Interviewer: The target is the ribonuclease P protein component from Actinomycetes: MLPRDHRLRDSDSFRRAGRGRRAGSRTLVVHLSTPDAAGPARVGFVVSKAVGNAVARNSVKRRLRHLAREQLDTLPGAAVLVVRALPAAAGAPSAELRSDLERCLQRVMV

The starting antibody Fv, numbered sequentially along each chain, is: VH: EVQLVQSGAEVKKPGESLKISCKGSGYNFTNYPLGWVRQMPGKGLEWMGIIFTAGLKTRYSPSFQGQVTISADKSITTAYLQWSSLKASDTAMYYCARLLFLPHPDRRELWGQGTLVTVSS VL: DIVMTQTPLSSPVTLGQPASISCRSSQSYNDELGKLLLSWLQQRPGQPPRLLIYEASKRASGVPDRFSGSGAGTDFTLKISRVEAEDVGVYYCMQRTLYSSTFGGGTKVEIK

Folding the sequences together gives this model.
Amino acid sequence: MLPRDHRLRDSDSFRRAGRGRRAGSRTLVVHLSTPDAAGPARVGFVVSKAVGNAVARNSVKRRLRHLAREQLDTLPGAAVLVVRALPAAAGAPSAELRSDLERCLQRVMV
Amino acid sequence: EVQLVQSGAEVKKPGESLKISCKGSGYNFTNYPLGWVRQMPGKGLEWMGIIFTAGLKTRYSPSFQGQVTISADKSITTAYLQWSSLKASDTAMYYCARLLFLPHPDRRELWGQGTLVTVSS
Amino acid sequence: DIVMTQTPLSSPVTLGQPASISCRSSQSYNDELGKLLLSWLQQRPGQPPRLLIYEASKRASGVPDRFSGSGAGTDFTLKISRVEAEDVGVYYCMQRTLYSSTFGGGTKVEIK
């Protein structure tokens, strides 16, 4: 699970991240905003009904939280990261989700 | 002024420990990772590893894993490269570098001035 | 393991003439990602390296327009249109990932 101070919760922060850098893959899209500020990075997740039913969406969201936790220490300070699941995420193995997340992060952070 | 300033040259004997420093100034230290690069006398550049300064996570090149320790102190905006037991083969110039890190394509990758480490009997 | 192969190892050049340096990566990304990750560094004698070209073709601040970079995929080129005495030094290509960087072996540019 993500530590409390690394969780993105407010709708305005989700909207601001959407105006940041973007990279997509087969299973997910990431948005990254890097405000010139101090503080911990924060991560949020968007899993729409297009991914599947509530069981499928909750499963995908939980898997993505785990994978994002592995990347947390590589994020810039004050960064706002939003990970959006695409419909393909529901059937994808965790190794593919991890690979897609890492590749997308490389594209928005480099 | 945005800069990386490294600690001064060191002359050491085999078996001694050493910790050299790289202080970043004029920018938000935790917004950029820092890398370390070795250049042996007369040789090319070798990537040693990186520290992500916000979370203090490190990644080492396989050749340097277990050979050195990379660390940082956020409160004084300083990264470190450390050996527990120097070898003569550690004689080299060591650079720190602030990597280009999004989303600012006009930002420059910065290099410290280098720290010469000489290890001899 | 990514290997960056530079050619030539040494490039003696008459003042005012062009120089061309090649870099080949053993790791292929698509053309856009490969460009994004590729940089060129210049190291003058006795000095630290400096960034010359980033994203395969973009000049860093303060770099003269006689320097240009090109390439895609695994094959990249740095050109100096008219070599000046201050261009003497060693040039490195560098491919960066999120976690690591790999340097080419270097190309020494010198005046003959």

Designer: All structures and binding effects here are computed predictions, not measurements.

Interviewer: The first trial is VH Gly55Asn, at a CDR-H2 glycine that only grazes target Asp73. Is it predicted to reduce binding?

Designer: Yes, sharply. The variant has no reliable pose, so the cause is uncertain. The loop may need glycine's flexibility or small size.

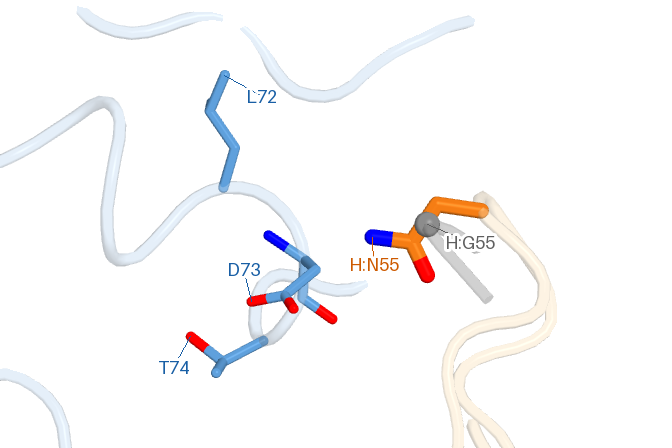
VH Gly55Asn near target Leu72, Asp73 and Thr74, with the old residue gray, the new one orange and the target's residues blue. Dashes in these pictures mark polar contacts in a single prediction; the discussion ignores those that don't recur across predictions.

Interviewer: VH Thr30, in CDR-H1, makes a backbone-to-backbone hydrogen bond with target Gly77. Is predicted binding gained or reduced with Thr30Val?

Designer: Neither; it's about the same, so the parent sequence stays. Valine keeps that bond, which needs no threonine hydroxyl, and this probably explains the tolerance. VH Phe101 also gains a backbone bond to target Val110, without evident benefit.

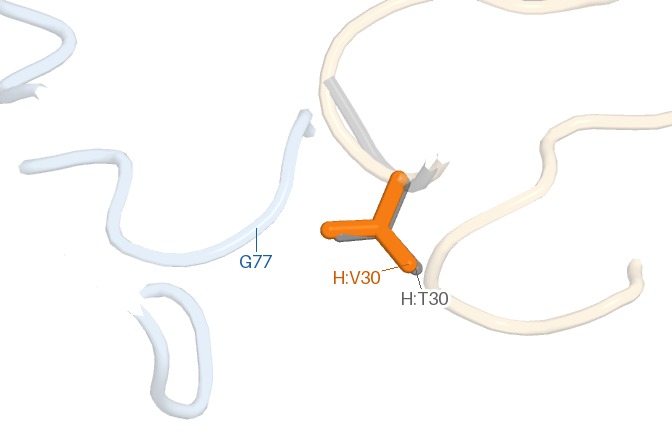
VH Thr30Val beside target Gly77.

Interviewer: Next is VH Thr30Asn + VH Asn31Asp + VL Leu98Met. Thr30 has its backbone bond, Asn31 lightly brushes target Pro35 to Ala37, Pro76 and Gly77, and Leu98 in CDR-L3 rests against target Met109. Is this an improvement over the parent sequence?

Designer: No, it's predicted to be a large step backward, with no dependable pose. A new negative charge near target Asp36 could be unwelcome, but no single substitution can be blamed.

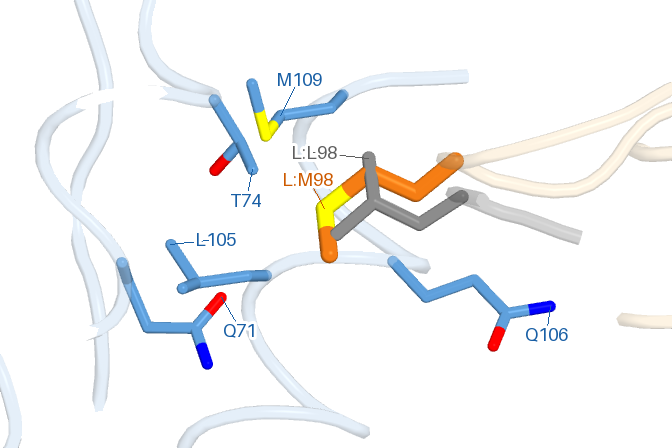
VL Leu98Met with target Gln71, Thr74, Leu105, Gln106 and Met109.

Interviewer: Take VH Gly55Ile + VL Leu33Tyr + VL Arg96Met. Gly55 lies near target Asp73, Leu33 in CDR-L1 skims target Gln106 and Arg107, and Arg96 in CDR-L3 leans on target Val110. Could you say whether the change is favourable?

Designer: It's strongly unfavourable for modelled binding, and no trustworthy pose emerges. Losing Gly55 may be enough, given the first trial, though the VL substitutions could contribute.

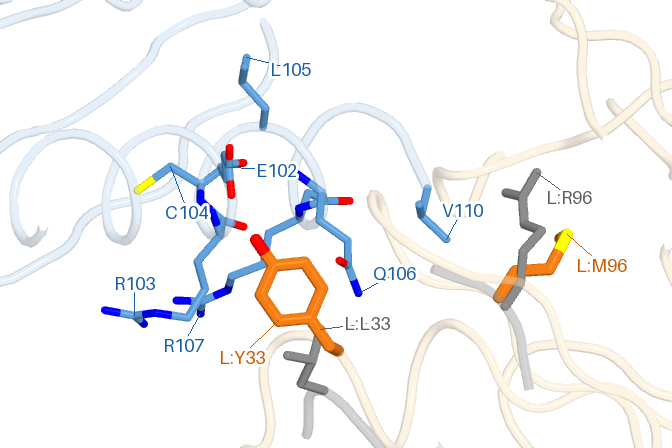
VL Leu33Tyr + VL Arg96Met laid onto the parent sequence's pose, beside target Glu102 to Arg107 and Val110.

Interviewer: VH Ala54, in CDR-H2, makes only glancing contact with target Leu75, Pro76 and Gly77. Does Ala54Val reduce predicted binding?

Designer: Yes, it reduces it. The variant cannot be placed with confidence, but a branched side chain may be too bulky so close to that target loop.

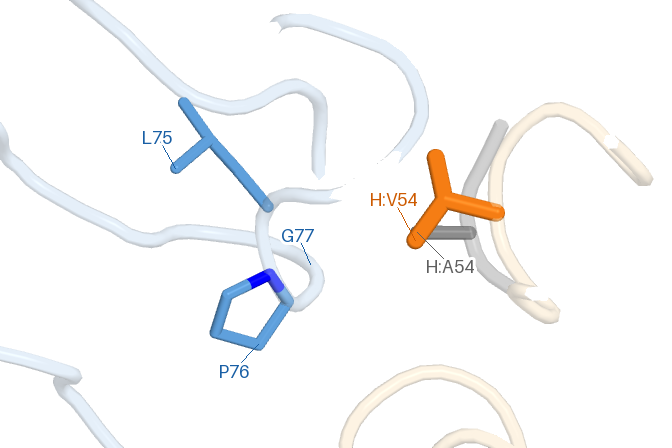
VH Ala54Val with target Leu75, Pro76 and Gly77.

Interviewer: In the same CDR, VH Phe52 sits against target Thr74. Is binding gained or reduced with Phe52Arg?

Designer: Greatly reduced, in the prediction, and the pose is uncertain. The ring probably gives Thr74 a flat, nonpolar surface that a flexible, charged arginine replaces poorly.

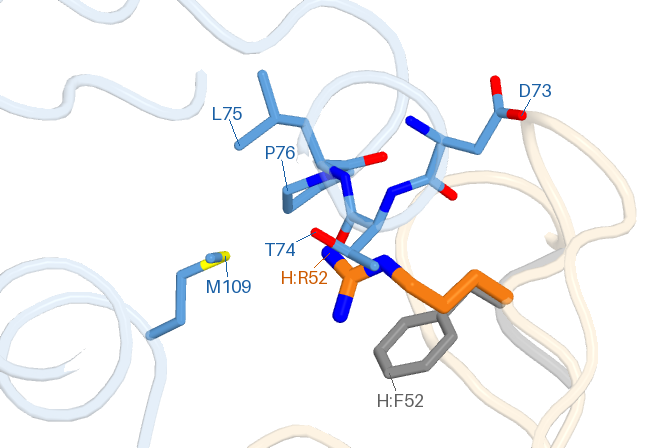
VH Phe52Arg superimposed on the parent sequence's pose, with target Asp73 to Pro76 and Met109.

Interviewer: Now VH Thr30Arg + VH Gly55Asn + VL Leu36Lys. Thr30 bonds to target Gly77, Gly55 borders target Asp73, and Leu36 in CDR-L1 just reaches target Arg107 and Val110. Does this improve on the parent sequence?

Designer: No, computed binding takes a big step backward, with no reliable pose. Gly55Asn does similar damage alone, so this says little about the other two.

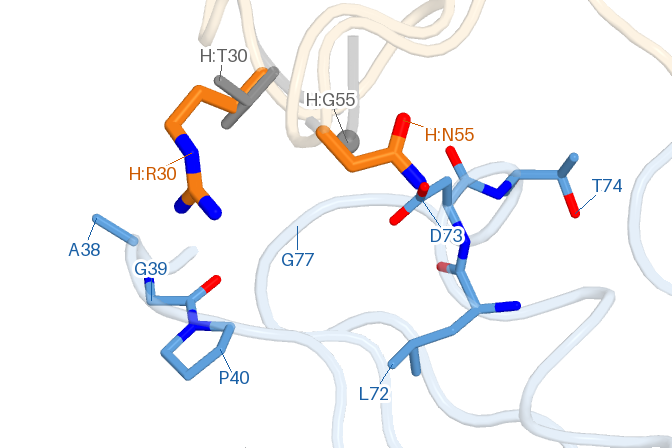
VH Thr30Arg + VH Gly55Asn laid onto the parent sequence's pose, near target Ala38 to Pro40, Asp73 and Gly77.

Interviewer: VH Asn28, in CDR-H1, hydrogen-bonds to the backbone of target Ala37. Is Asn28Tyr a favourable change?

Designer: Yes, it's predicted to be highly favourable, and it enters the parent sequence. Tyrosine trades that bond for packing along target Asp36, Ala37 and Ala38. Meanwhile VH Asn31 bonds to the Ala37 backbone and settles against target Gly77. The gain plausibly comes from a broad ring covering the loop while a nearby residue takes over the polar role.

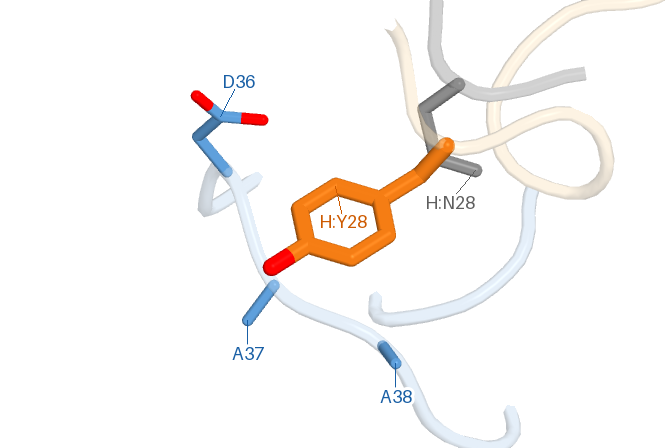
VH Asn28Tyr with target Asp36, Ala37 and Ala38.

Interviewer: VL Leu98Lys replaces the leucine resting on target Met109. Does it reduce binding?

Designer: No, it increases predicted binding and is carried forward. Lysine hydrogen-bonds to target Gln71 and Thr74 and packs against Thr74, Gln106 and Met109. Its hydrocarbon stem seems to do leucine's job while its amine reaches polar partners.

Elsewhere, VL Leu36 gains packing with target Val110, and VL Glu55 forms a salt bridge with target Arg21. VH Leu102 stops packing against target Met109, and VL Tyr99 loses its bond to target Gln71.

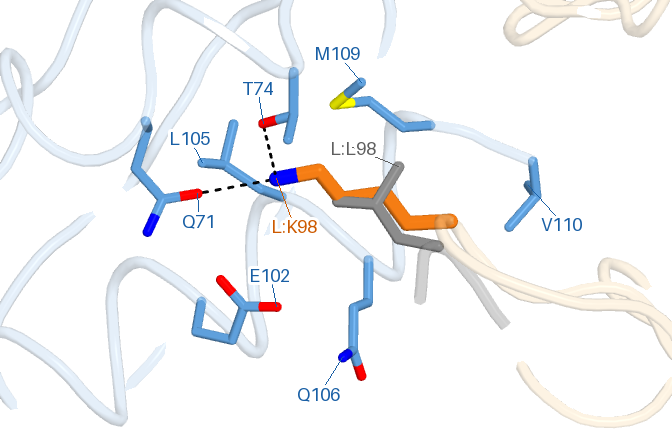
VL Leu98Lys among target residues including Gln71, Thr74, Gln106 and Met109.

Interviewer: Consider VH Lys57Arg + VH Phe101Val + VH Leu102Tyr. Lys57 in CDR-H2 lies against target Asp73 and Thr74. In CDR-H3, Phe101 contacts target Pro76 and Met109, Leu102 contacts target Arg21 and Thr34, and both make backbone bonds to target Val110. Is binding gained or reduced?

Designer: Neither; the prediction is essentially unchanged, and the parent sequence stays. Arg57 adds a salt bridge to Asp73, and Val101 keeps phenylalanine's contacts while adding Thr34. Tyr102 retains only Arg21, so gains and losses may cancel.

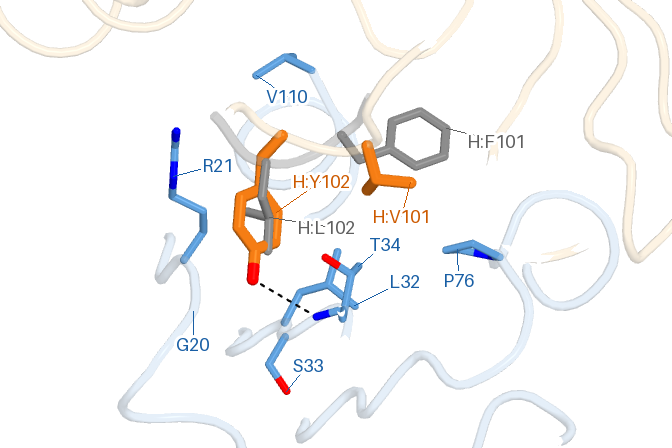
VH Phe101Val + VH Leu102Tyr near target Arg21, Leu32, Thr34, Pro76 and Val110.

Interviewer: VH Phe52Asp changes the ring that meets target Thr74. Is this variant an improvement?

Designer: No, it's a major step backward in predicted binding, without a convincing pose. Repulsion from target Asp73 is possible, but arginine also fares badly here, so loss of the ring is the simpler inference.

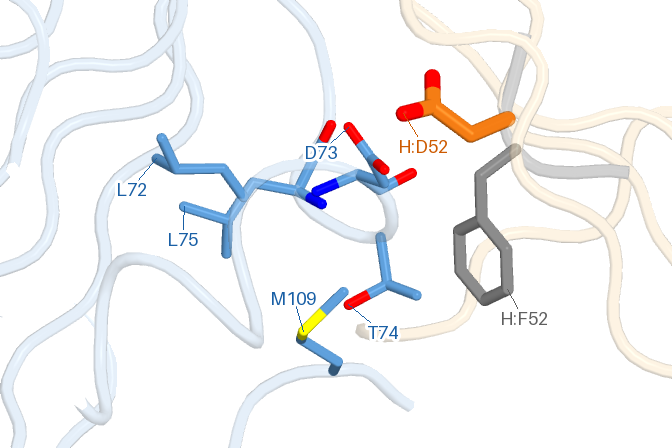
VH Phe52Asp superimposed on the parent sequence's pose, with target Leu72 to Leu75 and Met109.

Interviewer: What about VH Asn31Tyr + VL Arg96Ile + VL Lys98Tyr? Asn31 bonds to target Ala37 and contacts Gly77, while Arg96 now only brushes target Val110. Lys98 bonds to target Gln71 and Thr74 and lies along Gln106 and Met109. Would you call this favourable?

Designer: No, it's computed to be very unfavourable, and the pose is unresolved. The tyrosines may disrupt both hydrogen-bonding sites, but their effects cannot be separated from that of Arg96Ile.

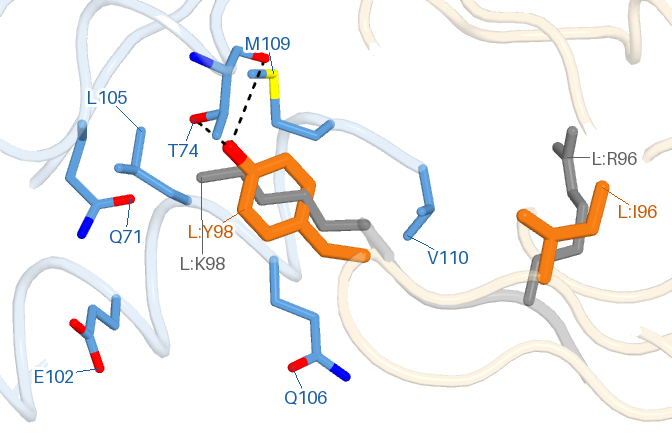
VL Arg96Ile + VL Lys98Tyr near target Gln71, Thr74, Gln106, Met109 and Val110.

Interviewer: VH Leu102 touches target Arg21 and Thr34 and has its backbone bond to Val110. Does Leu102Phe reduce binding?

Designer: No, predicted binding holds, though the parent sequence keeps leucine. Phenylalanine packs against target Thr34 and Pro76, giving up Arg21 and the backbone bond. The new packing may offset those losses.

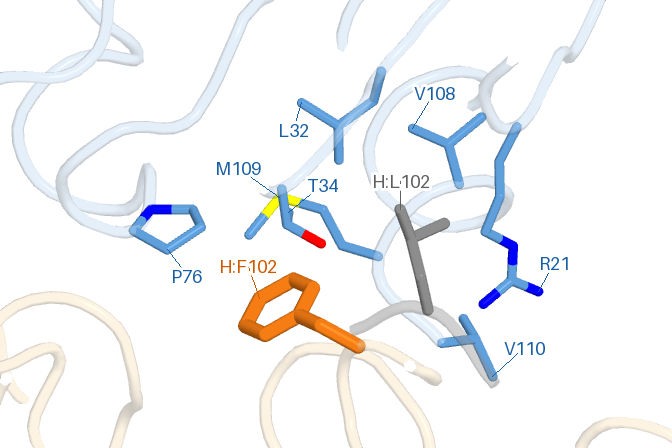
VH Leu102Phe with target Arg21, Leu32, Thr34, Pro76 and Val108 to Val110.

Interviewer: Then there's VH Phe101Gln + VH Pro103Ala + VL Asn30Asp. Phe101 meets target Pro76 and Met109 and bonds to the Val110 backbone. Pro103, also in CDR-H3, rests on target Arg21, and Asn30 in CDR-L1 has no lasting target contact. Is binding gained or reduced?

Designer: Gained, according to the prediction, and all three are kept. Gln101 only grazes target Met109 and Val110. Ala103 packs against target Arg21 and Leu32, and its backbone bonds to Thr34. Asp30 forms a salt bridge with target Arg107.

VH His104 also gains packing and a backbone bond with target Thr34, and VH Leu102 now packs against target Val110. VL Glu55 loses its salt bridge, and VL Lys98 its packing with target Gln106. Removing proline may let CDR-H3 settle closer, and the new charge pair may help, but no substitution is isolated.

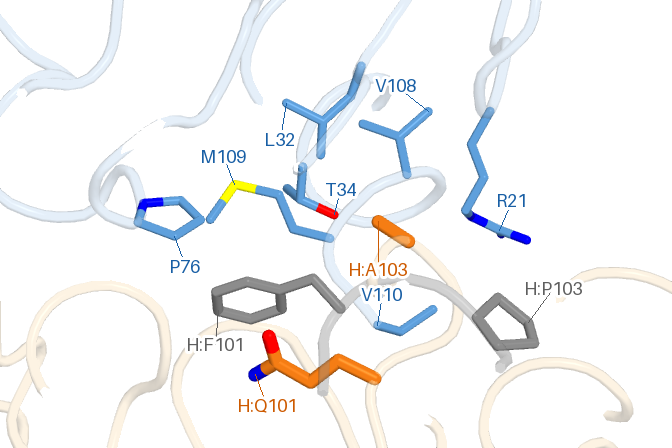
VH Phe101Gln + VH Pro103Ala with target Arg21, Leu32, Thr34, Pro76 and Val108 to Val110.

Interviewer: Which design comes out best overall?

Designer: The one carrying VH Asn28Tyr + VH Phe101Gln + VH Pro103Ala + VL Asn30Asp + VL Leu98Lys. It has a confidently modelled interface and is predicted to bind far better than the start: VH: EVQLVQSGAEVKKPGESLKISCKGSGYYFTNYPLGWVRQMPGKGLEWMGIIFTAGLKTRYSPSFQGQVTISADKSITTAYLQWSSLKASDTAMYYCARLLQLAHPDRRELWGQGTLVTVSS VL: DIVMTQTPLSSPVTLGQPASISCRSSQSYDDELGKLLLSWLQQRPGQPPRLLIYEASKRASGVPDRFSGSGAGTDFTLKISRVEAEDVGVYYCMQRTKYSSTFGGGTKVEIK

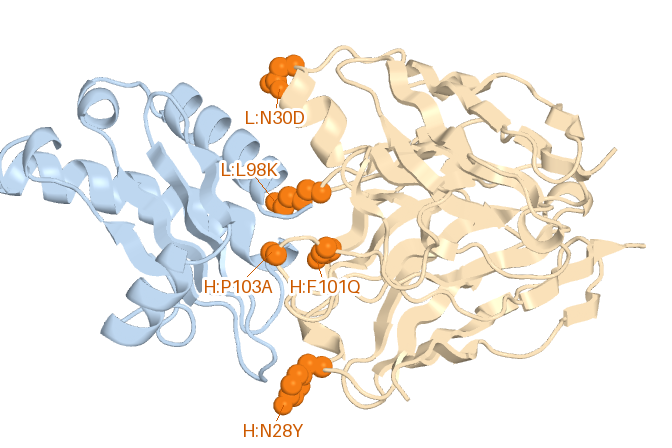
The whole final complex, with the target pale blue, the antibody pale orange and the side chains that differ from the start as orange spheres.

Interviewer: So what does this target want from a binder?

Designer: The predictions favour an aromatic ring at VH 28 against target Asp36 to Ala38, supported by a hydrogen bond from VH Asn31. Around target Thr74, they favour phenylalanine at VH 52 and a long side chain with a hydrogen-bonding tip, lysine, at VL 98.

Less certainly, because the substitutions arrive together, they favour an acid at VL 30 facing target Arg107 and a small residue at VH 103, with the CDR-H3 backbone bonding to target Thr34 and Val110. VH 30 tolerates valine, VH 102 accepts leucine or phenylalanine, and VH 101 need not be aromatic in the combinations seen.

They argue against putting a charge at VH 52, enlarging VH Ala54 or replacing VH Gly55.